# A nanobody against a bacterial DNA-binding helix-turn-helix protein

Target sequence: MNEQLKNEEFRKEWEENQPEMDIIRAMADARISQNLTQKELAERTGINQADISKLENGTRNPSLKLLKRLADGMGMDLKLVFTPKEPQNLKLAK

Starting nanobody (both chains are numbered sequentially): QVQLQESGGGLVQAGGSLRLSCTYSGQSFRYALMGWFRQAPGKERETVATISAFLGIAQYADAVKGRFTISRDNAKDTVYLEMNSLKPEDTAVYYCASRDGRGDSGAPWNWGQGTQVTVSS

The structures and binding effects described here all come from computer prediction, and none was measured.

## The three CDR loops

Q: How does the nanobody respond to S52R, F54W and L55R in CDR2, with G103S in CDR3?

A: The mutant is predicted to be deleterious. Neither it nor the starting design settles into a reliable binding position, so contacts cannot explain the difference. The starting design remains the current lead.

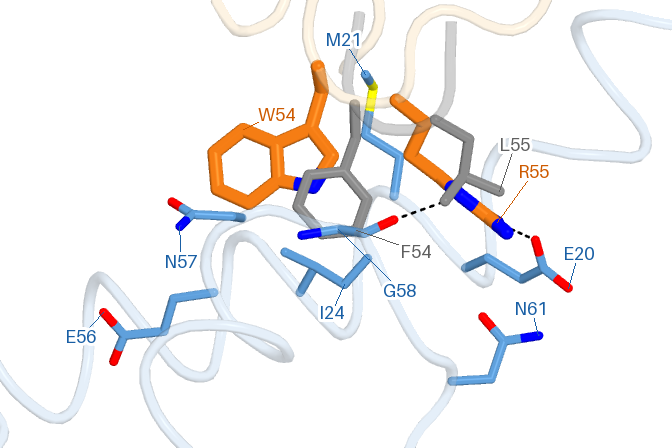
F54W and L55R near target Ile24, Glu56 and Asn57, with the old binder overlaid on the new pose, old side chains in gray, new ones in orange and target residues in blue. Throughout, dashed lines are the polar contacts of just the one model drawn; the description keeps to bonds found in a majority of the models.

Q: What comes of L33F in CDR1, F54L in CDR2 and G101S in CDR3?

A: The predicted effect is deleterious. An aromatic ring is added in one loop and removed from another, but the placement stays too uncertain to interpret.

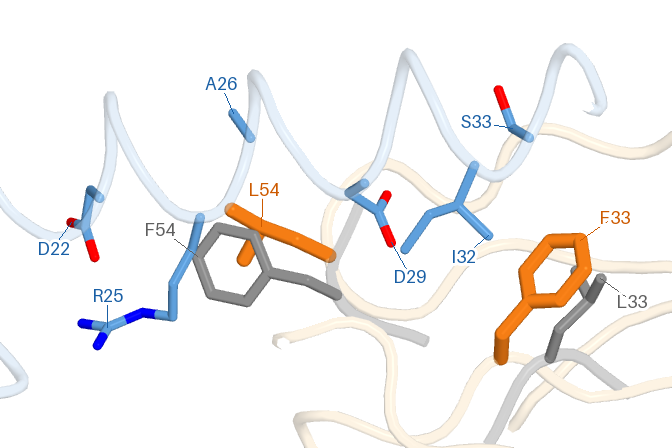
F54L and L33F with target Arg25, Asp29, Ile32 and Ser33.

Q: What about I57K in CDR2, with R99P, G101Y and R102L in CDR3?

A: This set is also predicted to be deleterious. CDR3 loses two positive charges and gains a stiff proline, and the model still finds no dependable fit.

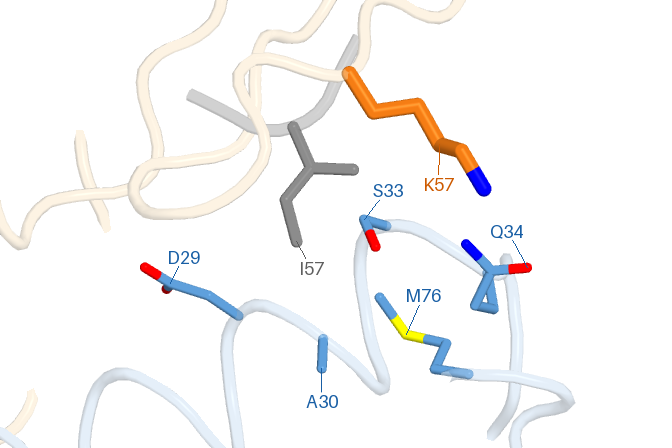
I57K with target Ala30, Ser33, Gln34 and Met76.

Q: What happens when CDR2 takes A53G, F54V and I57T?

A: Trimming these side chains is predicted to be deleterious. They offer less nonpolar surface, though without a trustworthy complex the cause is unknown.

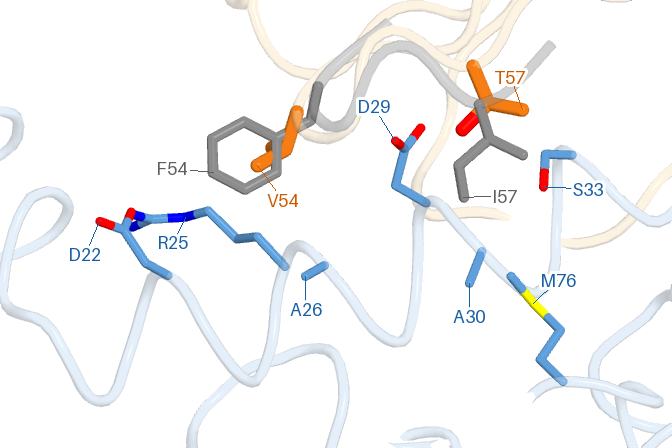
F54V and I57T with target Arg25, Asp29, Ser33 and Met76.

Q: How do Y31W in CDR1, F54E in CDR2 and S105T in CDR3 fare?

A: Together they are predicted to be strongly beneficial, and this mutant becomes the current lead. A defined binding position emerges. Binder Glu54 lies against Asp29 in a target helix and hydrogen-bonds to it through the backbone. Binder Trp31 grazes target Ala28 and Ile32, while binder Thr105 brushes Thr37 in the following target loop. No single swap can be credited.

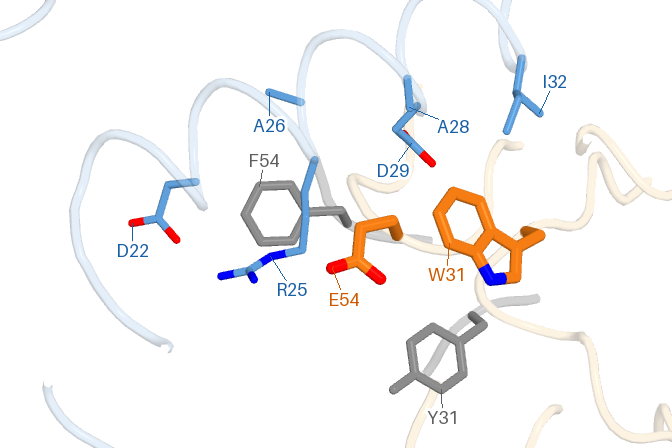
F54E and Y31W with target Ala28, Asp29 and Ile32.

## CDR2 and CDR3 along the target helix and loop

Q: What is the effect of A32N in CDR1, A53L and E54F in CDR2, and G101L in CDR3?

A: The prediction is beneficial, and all four swaps carry forward. The restored binder Phe54 keeps the backbone bond to target Asp29, extends onto target Arg25 and Ala26, and removes an acid that sat beside another acid. Binder Leu101 keeps glycine's backbone bond to target Arg31 and adds a side chain that covers target Ile32, Asn35 and Thr37.

Binder Leu53 gains a backbone bond to target Asp29, while binder Asn32, like the alanine before it, only skims target Ile32. The added packing plausibly outweighs two losses: binder Ile57 leaves target Ala30, and binder Gln59 loses its hydrogen bond to target Gln34.

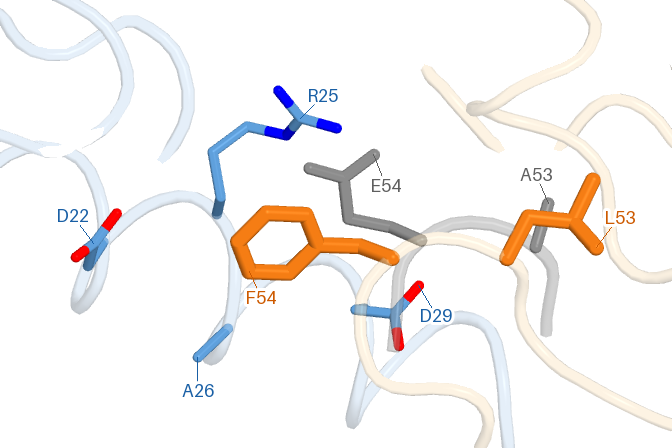
E54F and A53L with target Arg25, Ala26 and Asp29.

Q: How do S52N and F54Y in CDR2 compare with the current lead?

A: They are predicted to be strongly deleterious, and the binding position becomes uncertain. Binder Ser52 had hydrogen-bonded to target Asp29 while resting on target Ser33, a spot that may be too tight for asparagine. Tyrosine's extra hydroxyl could also disturb the ring's fit against the helix.

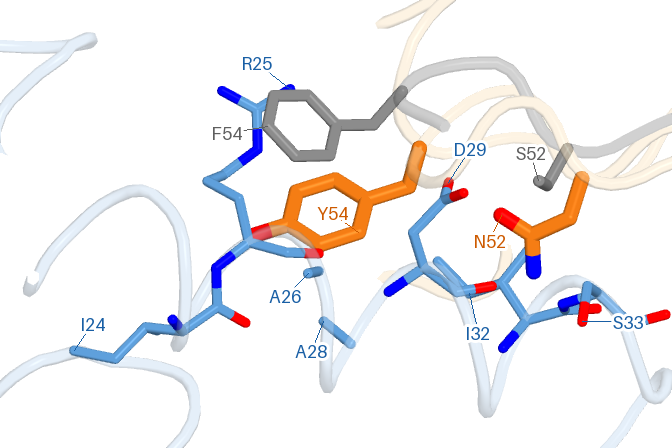
F54Y and S52N overlaid on the earlier pose, with target Arg25, Asp29 and Ser33.

Q: What follows from N32R in CDR1, with L101V, D104N and T105V in CDR3?

A: A strongly deleterious effect is predicted, with no reliable complex. In the current lead, binder Leu101 covers target Ile32, Asn35 and Thr37, and binder Asp104 makes a backbone bond to target Gln38 and rests on target Gln49. A shorter side chain at 101 or the lost charge at 104 might unsettle CDR3, but the four swaps cannot be separated.

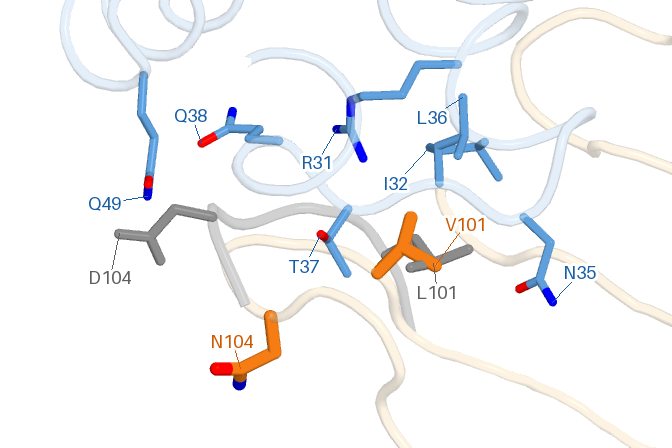
L101V and D104N overlaid on the earlier pose, with target Ile32, Asn35, Gln38 and Gln49.

Q: How does L55M in CDR2 pair with G103Q in CDR3?

A: The pair is predicted to be strongly deleterious, and the fit is no longer well defined. Binder Leu55 had lain on target Ala26 and Asp29, while binder Gly103 only brushed target Arg31 and Gln38. Methionine is a mild change, so one possibility is that CDR3 needs glycine's flexibility or small size.

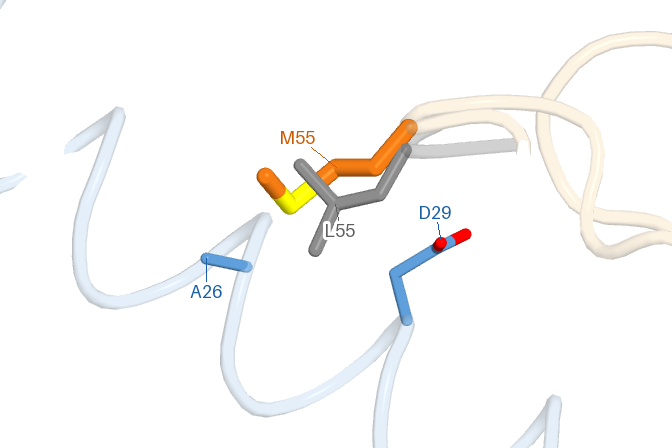
L55M with target Ala26 and Asp29.

Q: What do L101H, R102D and T105V do in CDR3?

A: They are predicted to be strongly deleterious, leaving no dependable placement. Histidine puts a polar ring where binder Leu101 met target Ile32. The charge also reverses at binder position 102, although Arg102 made only glancing contacts, as did binder Thr105.

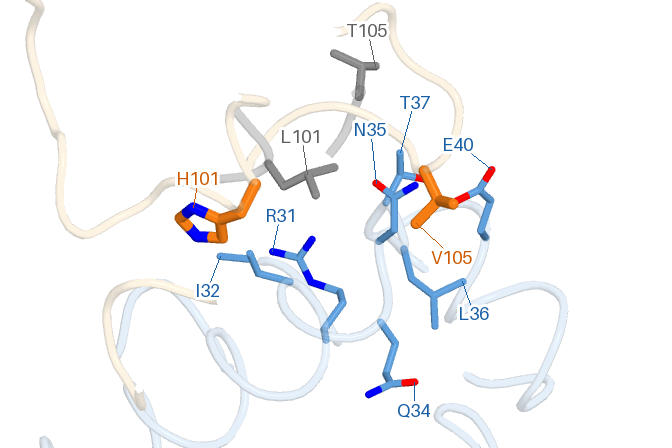
L101H and T105V overlaid on the earlier pose, with target Ile32, Asn35 and Thr37.

## CDR1, CDR3 and the edges of the site

Q: What results from F29T in CDR1 and A107G in CDR3?

A: This mutant is predicted to be beneficial and takes over as the current lead. Neither position holds a lasting contact with the target, before or after. However, binder Trp31 now sits firmly on target Ile32 and Glu56, so the swaps may act indirectly by letting the loops resettle. Binder Leu53 gives up its backbone bond to target Asp29, and binder Gln59 loses a bond to the backbone of target Ser33.

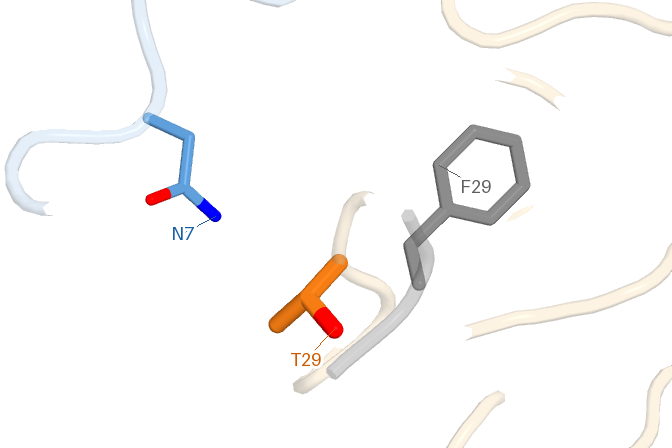
F29T with target Asn7.

Q: How does L55T in CDR2 fare alongside L101I, T105S and G106R in CDR3?

A: The combination is predicted to be strongly deleterious, even though it adds polar contacts. Binder Thr55 gains a hydrogen bond to target Asp29, and binder Arg106 forms a salt bridge with target Glu40 and a bond to the backbone of target Asn35. Binder Ile101 and Ser105 keep their predecessors' contacts.

Meanwhile, binder Asp104 loses its backbone bonds to target Thr37 and Lys39, and binder Trp31 slips off target Ala28. These may matter more than the new bonds, which must compete with water.

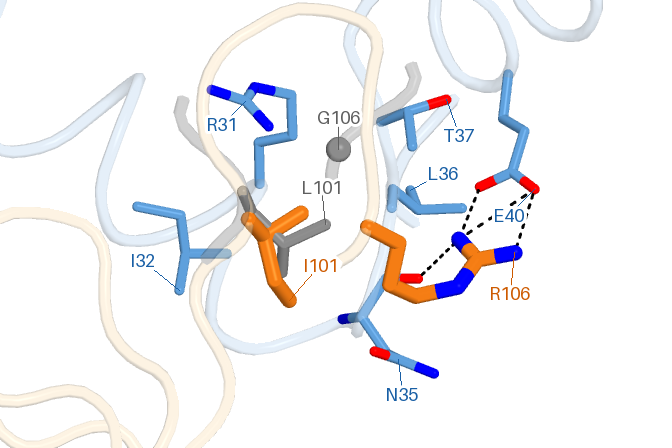
L101I and G106R with target Ile32, Asn35, Thr37 and Glu40.

Q: What changes with L53A and F54I in CDR2?

A: The predicted effect is neutral, so the current lead stays. Binder Ile54 holds target Asp29 but lacks the ring's reach to target Arg25 and Ala26. Other changes may compensate: binder Ala53 makes a backbone bond to target Asp29, binder Ile57 regains target Ala30, and binder Arg30 no longer lies close to the like charge of target Arg25.

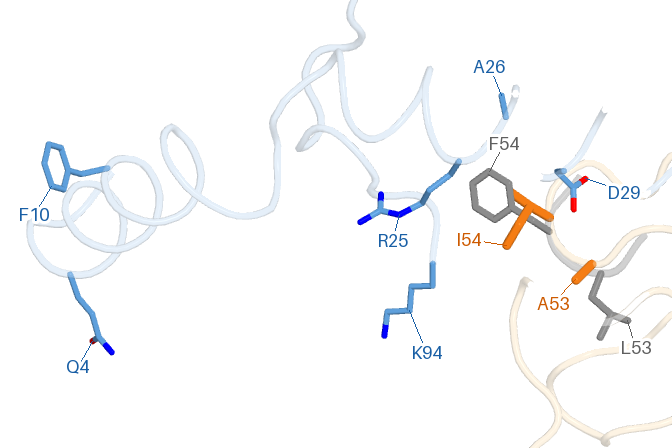
F54I and L53A with target Arg25, Ala26 and Asp29.

Q: What about R30K in CDR1, with R99Y, T105H and G106W in CDR3?

A: These swaps are predicted to be strongly deleterious, and no clear binding position survives. Binder Arg99 had hydrogen-bonded to target Asn35, and binder Thr105 and Gly106 had lightly touched target Thr37. Three new rings may crowd this region. Lysine also keeps a positive charge at binder position 30, which had been next to target Arg25.

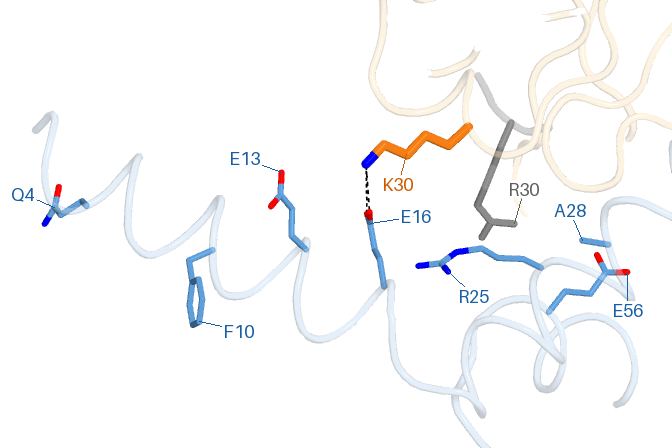
R30K with target Glu13, Arg25 and Glu56.

## Packing on the helix face

Q: What do F54T in CDR2 and L101F in CDR3 bring?

A: A strongly deleterious result is predicted, and the nanobody shifts on the target. Binder Thr54 retains the old contacts, but binder Phe101 moves to target Arg25, Ala28, Asp29 and Ile32, abandoning target Asn35, Thr37 and the backbone bond to Arg31. Binder Trp31 leaves its own patch for target Met21, Ile24 and Arg25. The ring at 101 may be too large for leucine's place.

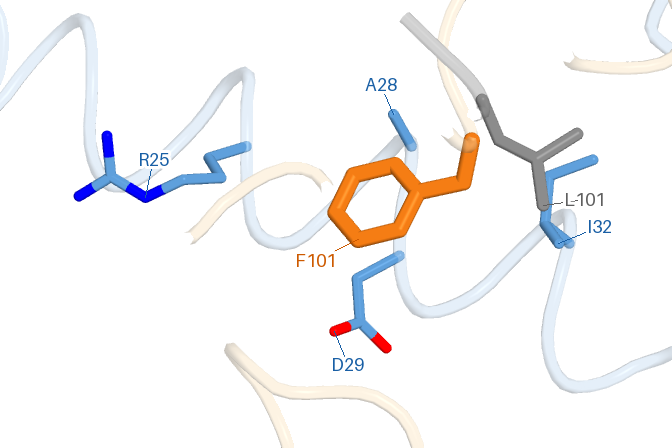
L101F with target Arg25, Ala28, Asp29 and Ile32, the old binder overlaid on the new pose.

Q: How do N32G in CDR1 and L55R in CDR2 fare?

A: They are predicted to be neutral and are not kept. Binder Gly32 still grazes target Ile32. Binder Arg55 reproduces leucine's contacts with target Ala26 and Asp29, probably through its backbone and hydrocarbon stem, without forming a salt bridge. Binder Phe54 loses target Ala26 and its backbone bond to target Asp29, perhaps offset by less repulsion between binder Arg30 and target Arg25.

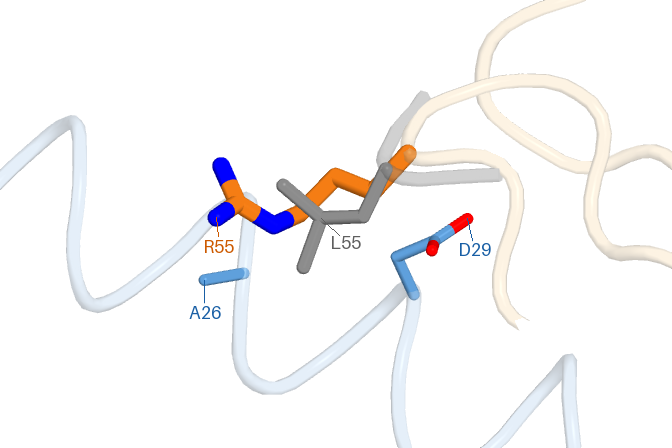
L55R with target Ala26 and Asp29.

Q: What happens with L101A and T105G in CDR3?

A: Shrinking both is predicted to be strongly deleterious. Binder Ala101 keeps target Arg31 and Ile32 but cannot reach target Asn35 or Thr37, and binder Gly105 makes only faint contacts. Binder Asp104 again loses its backbone bonds to target Thr37 and Lys39, and binder Trp31 leaves target Glu56. Although binder Ile57 regains target Ala30, CDR3 appears to have loosened its hold.

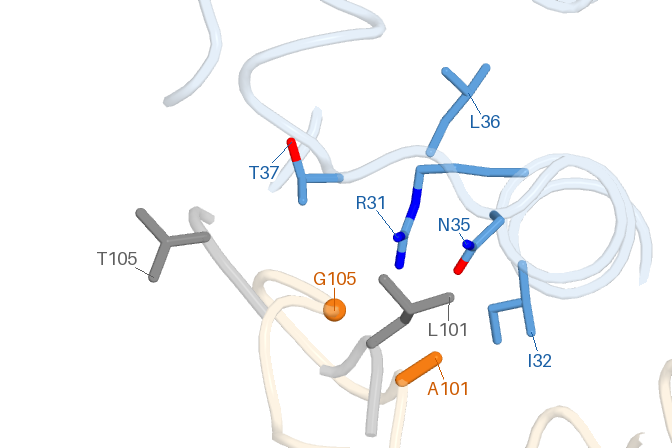
L101A and T105G with target Ile32, Asn35 and Thr37.

Q: What is the effect of R30Q in CDR1, F54L in CDR2 and G103S in CDR3?

A: The mutant is predicted to be deleterious. Binder Gln30 removes the like-charge pairing with target Arg25 but also loses the packing against it. Binder Leu54 lacks phenylalanine's contact with target Ala26 and its backbone bond to target Asp29. Binder Ser103 drops glycine's light touch on target Gln38, and binder Trp31 loses target Glu56. These small losses may add up.

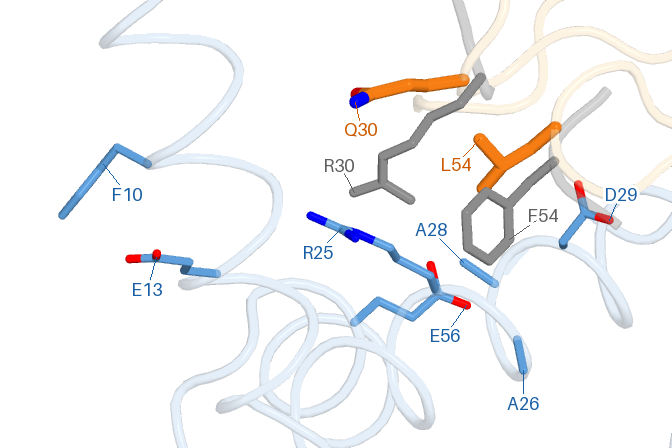
F54L and R30Q with target Arg25, Ala26 and Asp29.

Q: How do R30Q and W31R in CDR1 combine with S52Y and L53Y in CDR2?

A: The four are predicted to be strongly deleterious, with no reliable placement. Arginine is probably a poor substitute for binder Trp31 on the nonpolar target residues Ala28 and Ile32. Tyrosine also adds considerable bulk where binder Ser52 bonded to target Asp29.

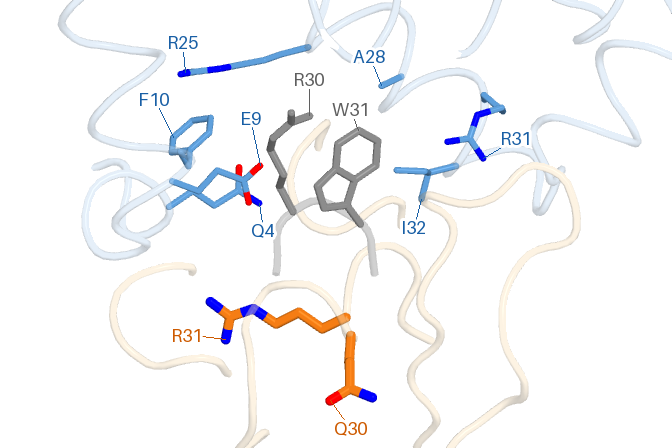
R30Q and W31R overlaid on the earlier pose, with target Arg25, Ala28 and Ile32.

## What the target wants from a binder

The best design carries F29T, Y31W, A32N, A53L, G101L, S105T and A107G. It is predicted to bind far better than the start, with moderate confidence in its interface.

Final sequence: QVQLQESGGGLVQAGGSLRLSCTYSGQSTRWNLMGWFRQAPGKERETVATISLFLGIAQYADAVKGRFTISRDNAKDTVYLEMNSLKPEDTAVYYCASRDLRGDTGGPWNWGQGTQVTVSS

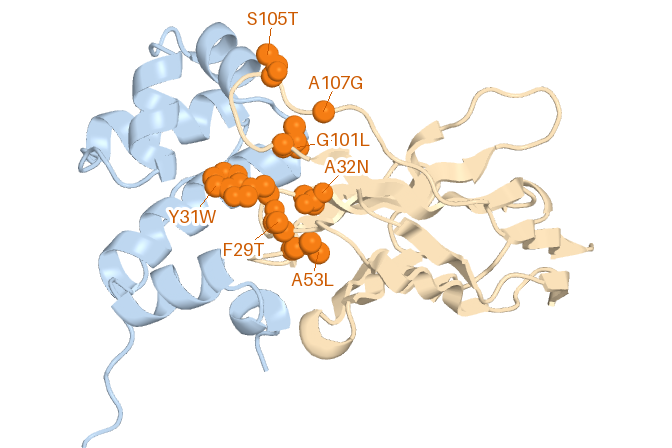
The whole final complex, with the target in pale blue, the binder in pale orange and side chains that differ from the start as orange spheres.

Every mutant combined several swaps, so preferences at single positions are inferences. The predictions favor nonpolar cover around target Ile32: a broad ring such as binder Trp31 on one side, and a mid-sized chain such as binder Leu101 reaching to target Asn35 and Thr37. Binder Leu33 adds to this patch, and binder Ile57 rests on target Ser33 and Met76.

Around target Asp29, they favor a small hydrogen-bonding residue such as binder Ser52, backed by packing and backbone bonds from binder Phe54 and Leu55. There is some latitude here, since Ile54 and Arg55 each appeared in a neutral mutant.

In CDR3, they favor keeping Arg99 for its bond to target Asn35, glycine at 103, threonine at 105, and the backbone bonds from Asp104 to target Thr37 and Lys39. They disfavor enlarging binder Ser52, replacing binder Leu101, adding bulk at binder Gly106, and gaining new polar contacts at the cost of the existing fit.